An arginine on a loop of the target, acyl-coenzyme A thioesterase 13 from Rosales, hydrogen-bonds to the backbone at the end of a binder helix. Around it, the site takes in several helices and an exposed strand. The starting binder is an 84-residue miniprotein. Every structure and outcome here is a computed prediction, and none rests on a binding measurement.

Target sequence: MEKKVKEFLELSQDESEAVSRIVVPPQRPGTASLYEDFALRSIRVDRVEPGLVVCTLKVPPRLTDRAGNLAKGAIANVVDMVGGYVTYVEGLPMYVSVDISISYISTAKLDDELEITSKRLGQRGAYYGAIVLLRNKATGEIIAEGRHSMFRPRSTHKL

Starting binder: GIRKKEGRTYVNFAEVINGVKNMSFEEFLALALEIRSKMINDLDRSPEIVLTIILELKMAYKALKAGSSRYKRFVHRELLFFFA

Predicted structure:
């Protein structure tokens, strides 16, 4: 369900509280902290179907370099997060990342809107693969493509 | 566990996490200074943001050294951001 995917892409209250205990000094009004940037992520979830997640990201200032270009690190965070949560299954343990690989095709600028499409490619036992494509919504230009391999641990409390 | 080759990024999650867990304090300090340099020189971040990110990384390092797995995903995501 779309609501469940949004819950995983957004920090839970418990996760938000845990991260807030890491951040020490209060920020000036209007100044974003790293915690606030991650907790208030600009990603909007547009579609959720089995094996498919589509999101929109309007590139915010905190994810750009000095030239106003979307940082490679932000692309990597998208591949990690959106590629990870395409494997969500209610009632099963959360995935664990194994490997990520990323190809950078072109750039995105501050305020560009990106379509982020994540597809589950397949499964072999407890291992899952996903592909994540970042595309400029206005031009259709491909920004980056990433692959995310994952493992789903089994619950051990049955034993 | 973040490697760059021929314009691509390759990441192994376990290697990233174990790398941080196994750092001496001196190695961690070098990492923190490198991240600070990237925030100032490449991203032009304000002193408040720089301080906050470094403090979060320091607290997460201490938690990982103490055997906690609670902040693994946040450490991974921070390192991805700066080294991808």
């Amino acid at each position: 369900m779309e609501k469940k995917v949004k819950e995983f892409l957004e920090l839970s209250q418990d996760e938000s509280e845990a991260v807030s205990r890491i951040v020490v000094p209060p920020q000036r009004p209007g100044t974003a902290s790293l915690y606030e940037d991650f907790a208030l992520r600009s990603i909007r979830v547009d579609r959720v179907e089995p094996g498919l997640v589509v999101c929109t990201l309007k590139v915010p200032p905190r994810l750009t370099d000095r030239a106003g270009n979307l940082a490679k690190g932000a692309i990597a965070n998208v591949v990690d997060m959106v590629g990870g949560y395409v494997t969500y299954v209610e009632g099963l343990p959360m995935y664990v990342s194994v490997d990520i690989s990323i190809s950078y095709i072109s750039t995105a600028k501050l305020d560009d809107e990106l379509e982020i499409t994540s597809k589950r490619l397949g499964q072999r036992g407890a291992y899952y693969g996903a592909i994540v494509l970042l595309r400029n919504k206005a031009t259709g230009e491909i920004i980056a493509e990433g692959r995310h391999s994952m493992f789903r641990p089994r619950s051990t409390h049955k034993l | 566990g973040i490697r760059k080759k021929e314009g691509r990024t390759y990441v192994n999650f376990a290697e990233v996490i174990n790398g941080v867990k196994n750092m001496s304090f001196e190695e961690f300090l070098a990492l923190a200074l490198e991240i600070r340099s990237k925030m100032i020189n490449d991203l032009d971040r304000s002193p408040e943001i720089v301080l906050t990110i470094i403090l979060e990384l320091k607290m997460a390092y201490k938690a990982l050294k103490a055997g906690s797995s609670r902040y693994k995903r946040f450490v991974h995501r921070e390192l991805l951001f700066f080294f991808a």

Each variant is built on the incumbent, the best design so far, and compared with it. Mutations always refer to the binder.

## A84M

A84M scores far below the starting design. The binder's terminal Ala84 only grazes target Lys72, Gly73, Ala76 and Tyr104, and with methionine no reliable complex is predicted. The longer side chain may lack room there.

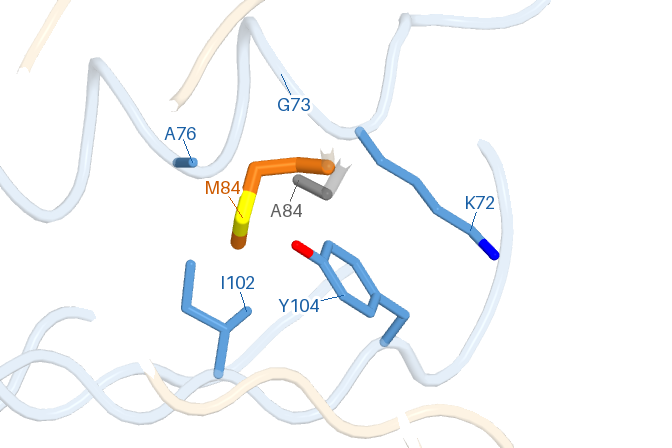
A84M near target Lys72, Gly73, Ala76 and Tyr104, with the old side chain gray, the new one orange and target residues blue. These views use one predicted model apiece and draw its polar contacts as dashes; the description keeps to bonds found in a majority of the models.

## H76D/F81H

H76D/F81H also scores far below the incumbent. In binder helix 4, His76 lies at the fringe of target Asp80 and Ile100, while Phe81 rests on target Gly73 and Ala74. The variant cannot be placed with confidence. Repulsion from Asp80 or loss of the phenyl ring's nonpolar fit could each be responsible.

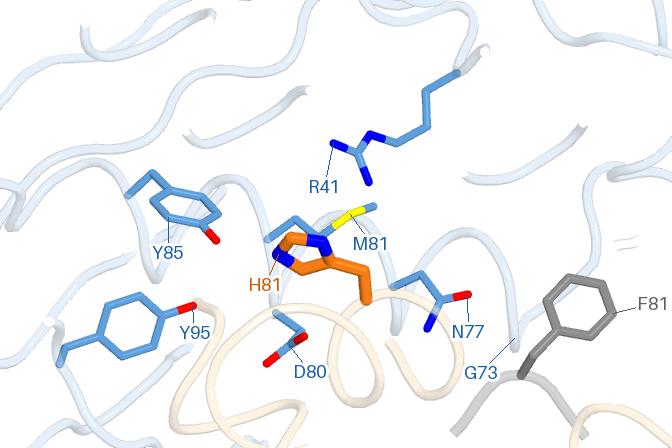
F81H overlaid on the earlier pose, near target Gly73, Asn77 and Asp80.

## R77E

With R77E, the design scores far below the incumbent. Arg77, in binder helix 4, forms a salt bridge with target Asp80, lies against Met81 and hydrogen-bonds through its backbone to Asn77. Glutamate yields no dependable binding mode, probably because it turns attraction to Asp80 into repulsion.

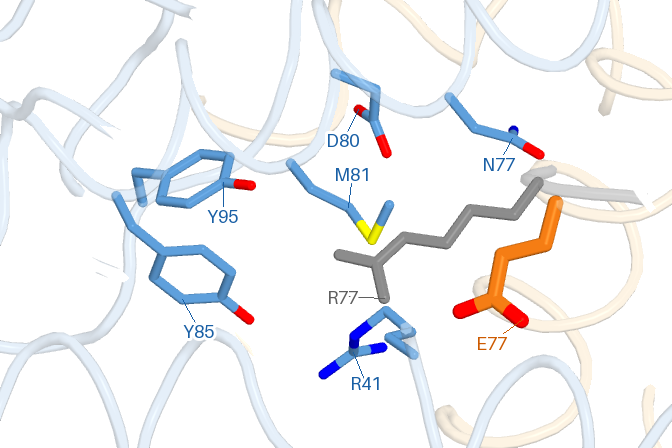
R77E overlaid on the earlier pose, near target Asn77, Asp80 and Met81.

## L80H

L80H scores far below the incumbent as well. Leu80, on the same binder helix, sits against target Ala76 and Asp80, whereas histidine leaves the complex ill defined. A rigid, polar ring seems a poor substitute for an aliphatic chain here.

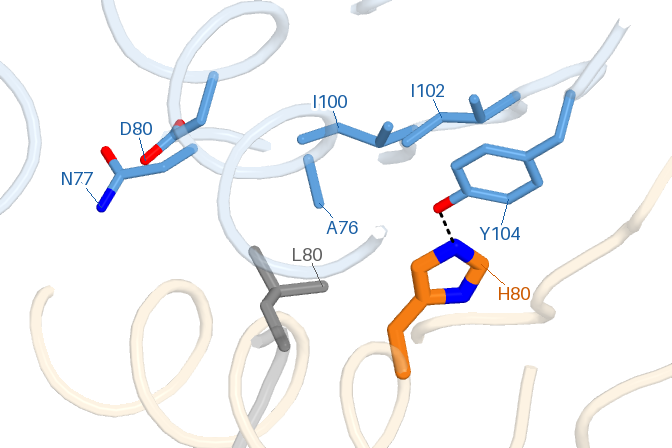
L80H beside target Ala76, Asp80 and Ile100.

## R8L

R8L scores about level with the incumbent and is not kept. In binder strand 2, Arg8 both touches and hydrogen-bonds to target Ser103, and leucine retains only the packing. That bond appears dispensable, although shifts nearby, including a new backbone bond from binder Gly7 to target Tyr104, may compensate.

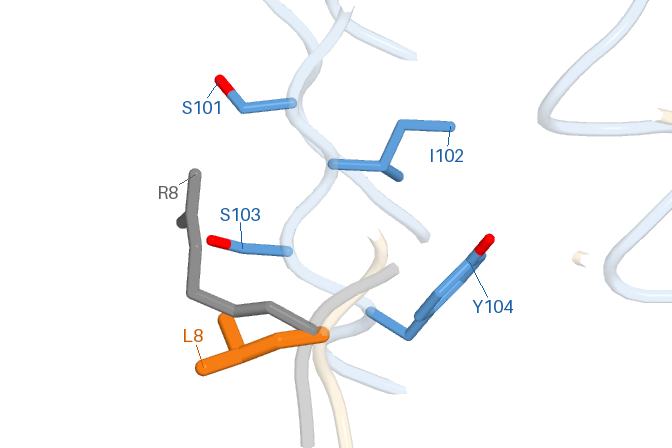
R8L beside target Ser101, Ile102, Ser103 and Tyr104.

## R70E

R70E scores on a par with the incumbent, which stays. Neither arginine nor glutamate at this binder loop position makes lasting contact with the target, which may explain why charge reversal is tolerated here and not at position 77.

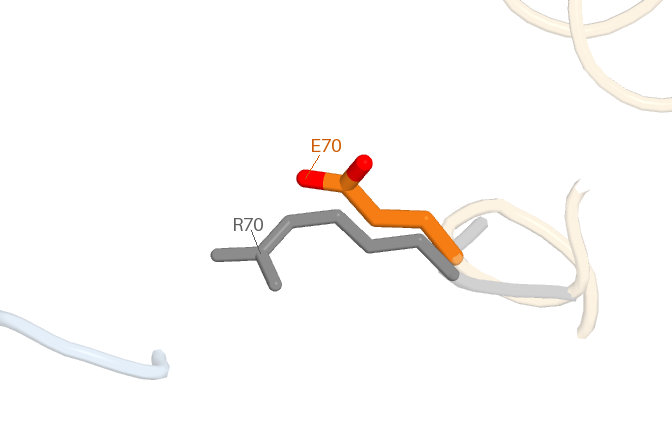
R70E, with the old binder overlaid on the new pose and no target residue near enough to draw.

## L80M

L80M scores about the same as the incumbent and is set aside. Like leucine, methionine lies against target Ala76 and Asp80. Taken with L80H, this suggests that the position accepts different shapes provided they are nonpolar and flexible.

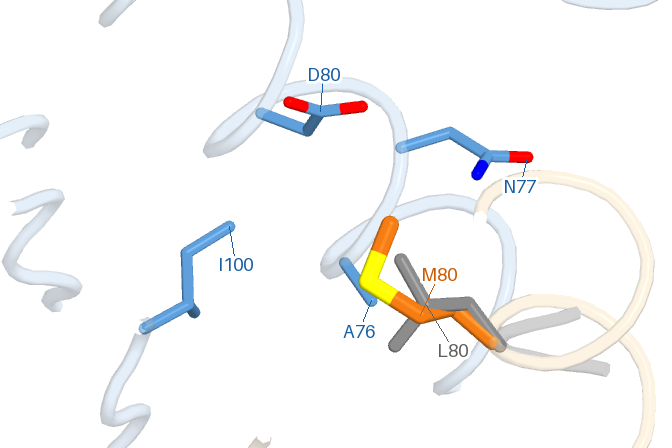
L80M beside target Ala76, Asn77, Asp80 and Ile100.

## R8H/F13R

R8H/F13R scores above the incumbent and replaces it. Binder His8 preserves the packing and hydrogen bond with target Ser103. In binder helix 1, Arg13 meets target Val96 and Ser97 and keeps the backbone bond to Val98, just as phenylalanine does.

Elsewhere, binder Gly7 bonds to target Tyr104 and binder Tyr10 moves from target Ser101 to Asp99, but both shifts also accompany R8L without benefit. The contacts therefore leave the gain unexplained, and neither mutation can be credited alone.

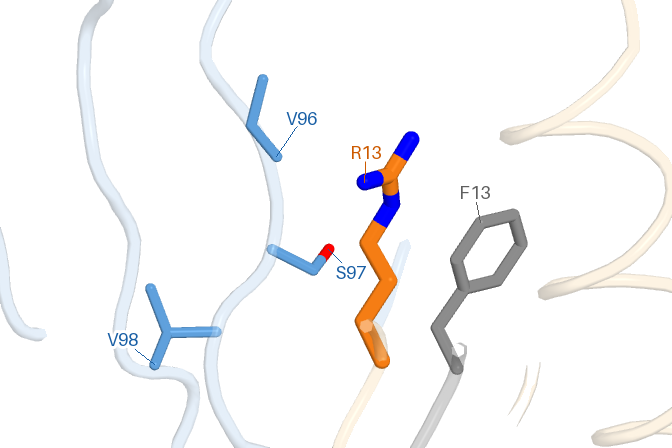
F13R beside target Val96, Ser97 and Val98.

## I49M/L51I

I49M/L51I scores level with the new incumbent and is not carried forward. In binder helix 3, Ile49 touches target Phe38, and Leu51 touches target Leu11 and Val19. Neither replacement holds a consistent contact, so these particular interactions seem to contribute little.

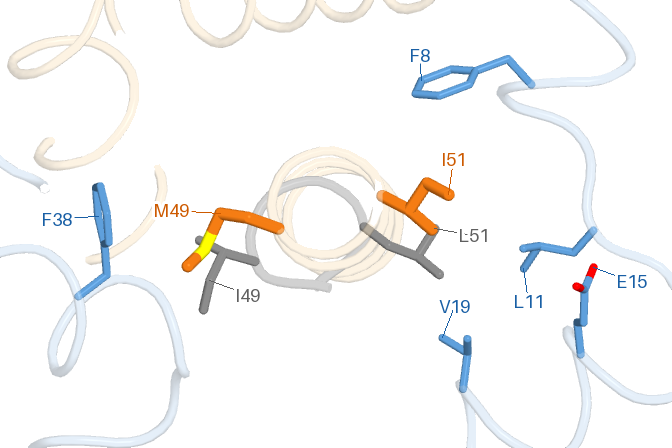
I49M/L51I near target Leu11, Val19 and Phe38.

## L43F

L43F scores above the incumbent and is retained. At the end of binder helix 2, Leu43 only brushes target Thr64 and Asp65. Phenylalanine settles against both and reaches target Ala71. The larger ring probably fills space beside this loop, outweighing contacts lost elsewhere, such as that of binder Phe81 with target Leu63.

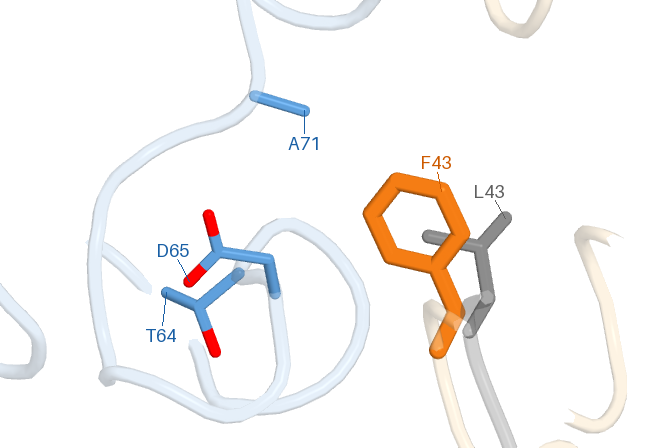
L43F beside target Thr64, Asp65 and Ala71.

## T9Y/Y10M

The T9Y/Y10M variant scores below the incumbent. In binder strand 2, Tyr9 keeps the backbone pairing with target Ile102 and lies against Ile102 and Tyr104, but lacks threonine's hydrogen bond to Tyr104. Binder Met10 touches target Ser101, giving up tyrosine's packing and hydrogen bond with Asp99. Either lost bond could account for the decline.

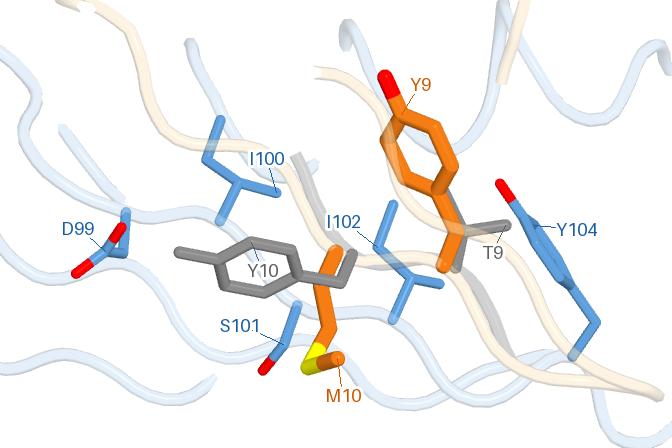
T9Y/Y10M beside target Asp99, Ser101, Ile102 and Tyr104.

## E78G/L80M

E78G/L80M scores about even with the incumbent and is not adopted. In binder helix 4, glycine removes the contact of Glu78 with target Tyr35. Methionine extends the reach of position 80 from target Ala76 to Asn77, Asp80 and Ile100. The effects may cancel, or, since L80M alone is neutral in the starting design, both may be small.

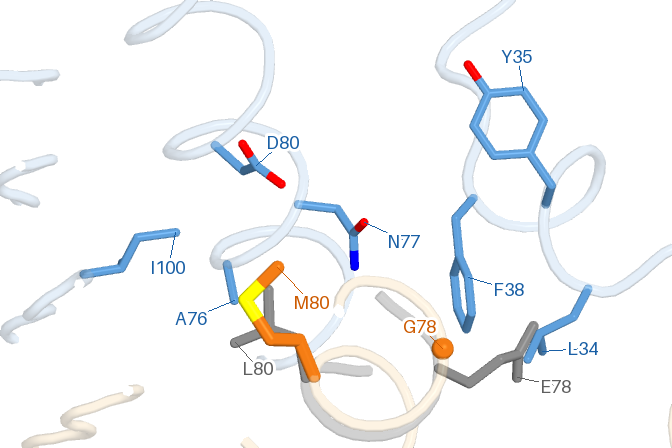
E78G/L80M near target Tyr35, Ala76, Asn77, Asp80 and Ile100.

## R45W

R45W scores above the incumbent and takes its place. Arg45, in a binder loop, lies against target Arg62 and hydrogen-bonds to its backbone. Tryptophan keeps that bond and rests on target Phe38, while binder Phe81 regains target Leu63. Aromatic packing and removal of a positive charge beside Arg62 are both plausible causes.

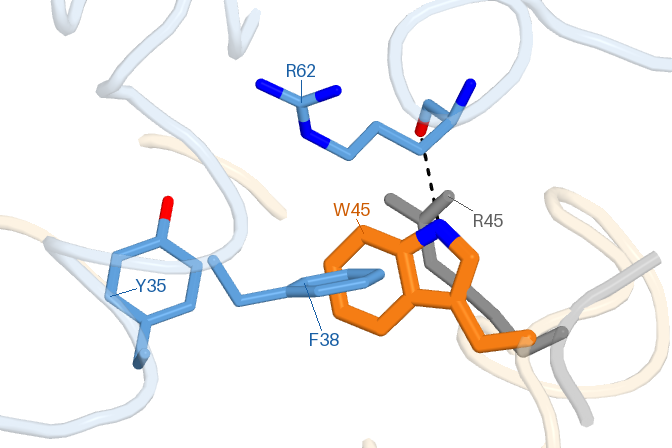
R45W beside target Tyr35, Phe38 and Arg62.

## T9Y/D44W

T9Y/D44W scores far below the incumbent. Binder Tyr9 again forfeits the hydrogen bond to target Tyr104. In the binder loop, Trp44 lies against target Arg66, which Asp44 scarcely reaches in the incumbent. Some hydrogen bonds appear elsewhere, but packing contacts with target Phe8, Glu36 and Ser103 are lost.

Both variants containing T9Y lose ground, which casts suspicion on it without isolating it. Removing a negative charge near Arg66 may add to the cost.

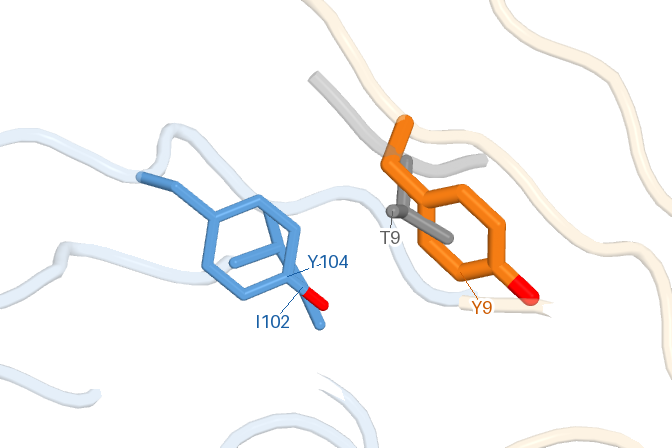
T9Y beside target Ile102 and Tyr104.

## E78L

E78L scores above the incumbent and is kept. Glutamate and leucine both contact target Tyr35, so the gain involves no new partner. Leucine presumably offers the ring a nonpolar surface without the cost of partly burying a charge. Glycine, tried alongside L80M, removes the charge too but sacrifices the contact.

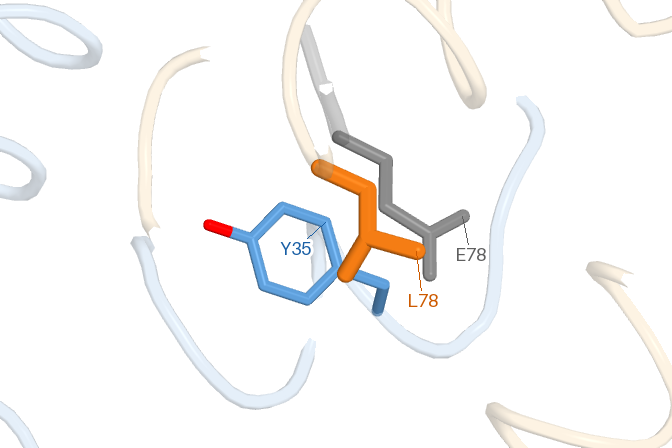
E78L beside target Tyr35.

## The resulting design

The best design carries R8H/F13R/L43F/R45W/E78L. It scores far above the start, and its interface is predicted with confidence.

Final sequence: GIRKKEGHTYVNRAEVINGVKNMSFEEFLALALEIRSKMINDFDWSPEIVLTIILELKMAYKALKAGSSRYKRFVHRLLLFFFA

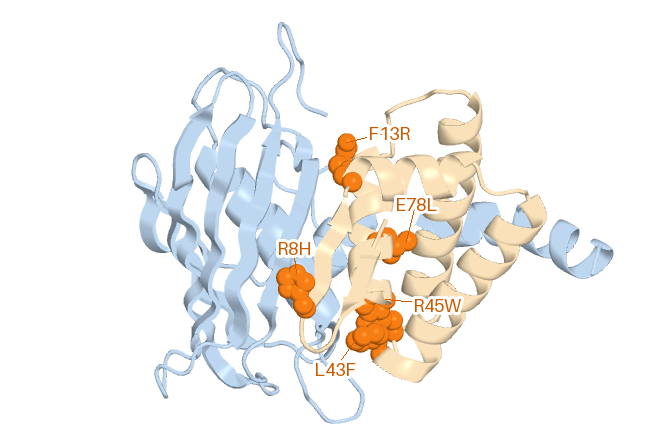
The final complex, with the target pale blue, the binder pale orange and side chains that differ from the start as orange spheres.

## What the target wants

The predictions favor a binder that pairs its backbone with the target strand from Val98 to Tyr104. Binder Thr9 and Tyr10 add hydrogen bonds to target Tyr104 and Asp99, and the flanking His8 and Arg13 are supported only as a pair.

On binder helix 4, they favor arginine at 77 facing target Asp80, leucine at 78 against target Tyr35, and leucine or methionine at 80 over target Ala76, with Phe81 retained. Around the end of binder helix 2, aromatic residues are preferred: Phe43 against target Thr64, Asp65 and Ala71, and Trp45 against target Phe38 and Arg62. Binder positions 49, 51 and 70 tolerate the substitutions tried.

For predicted binding, the changes to avoid are an acid at 77, a polar ring at 80 and a long side chain at 84. The same holds for the combination H76D/F81H and for T9Y with either Y10M or D44W.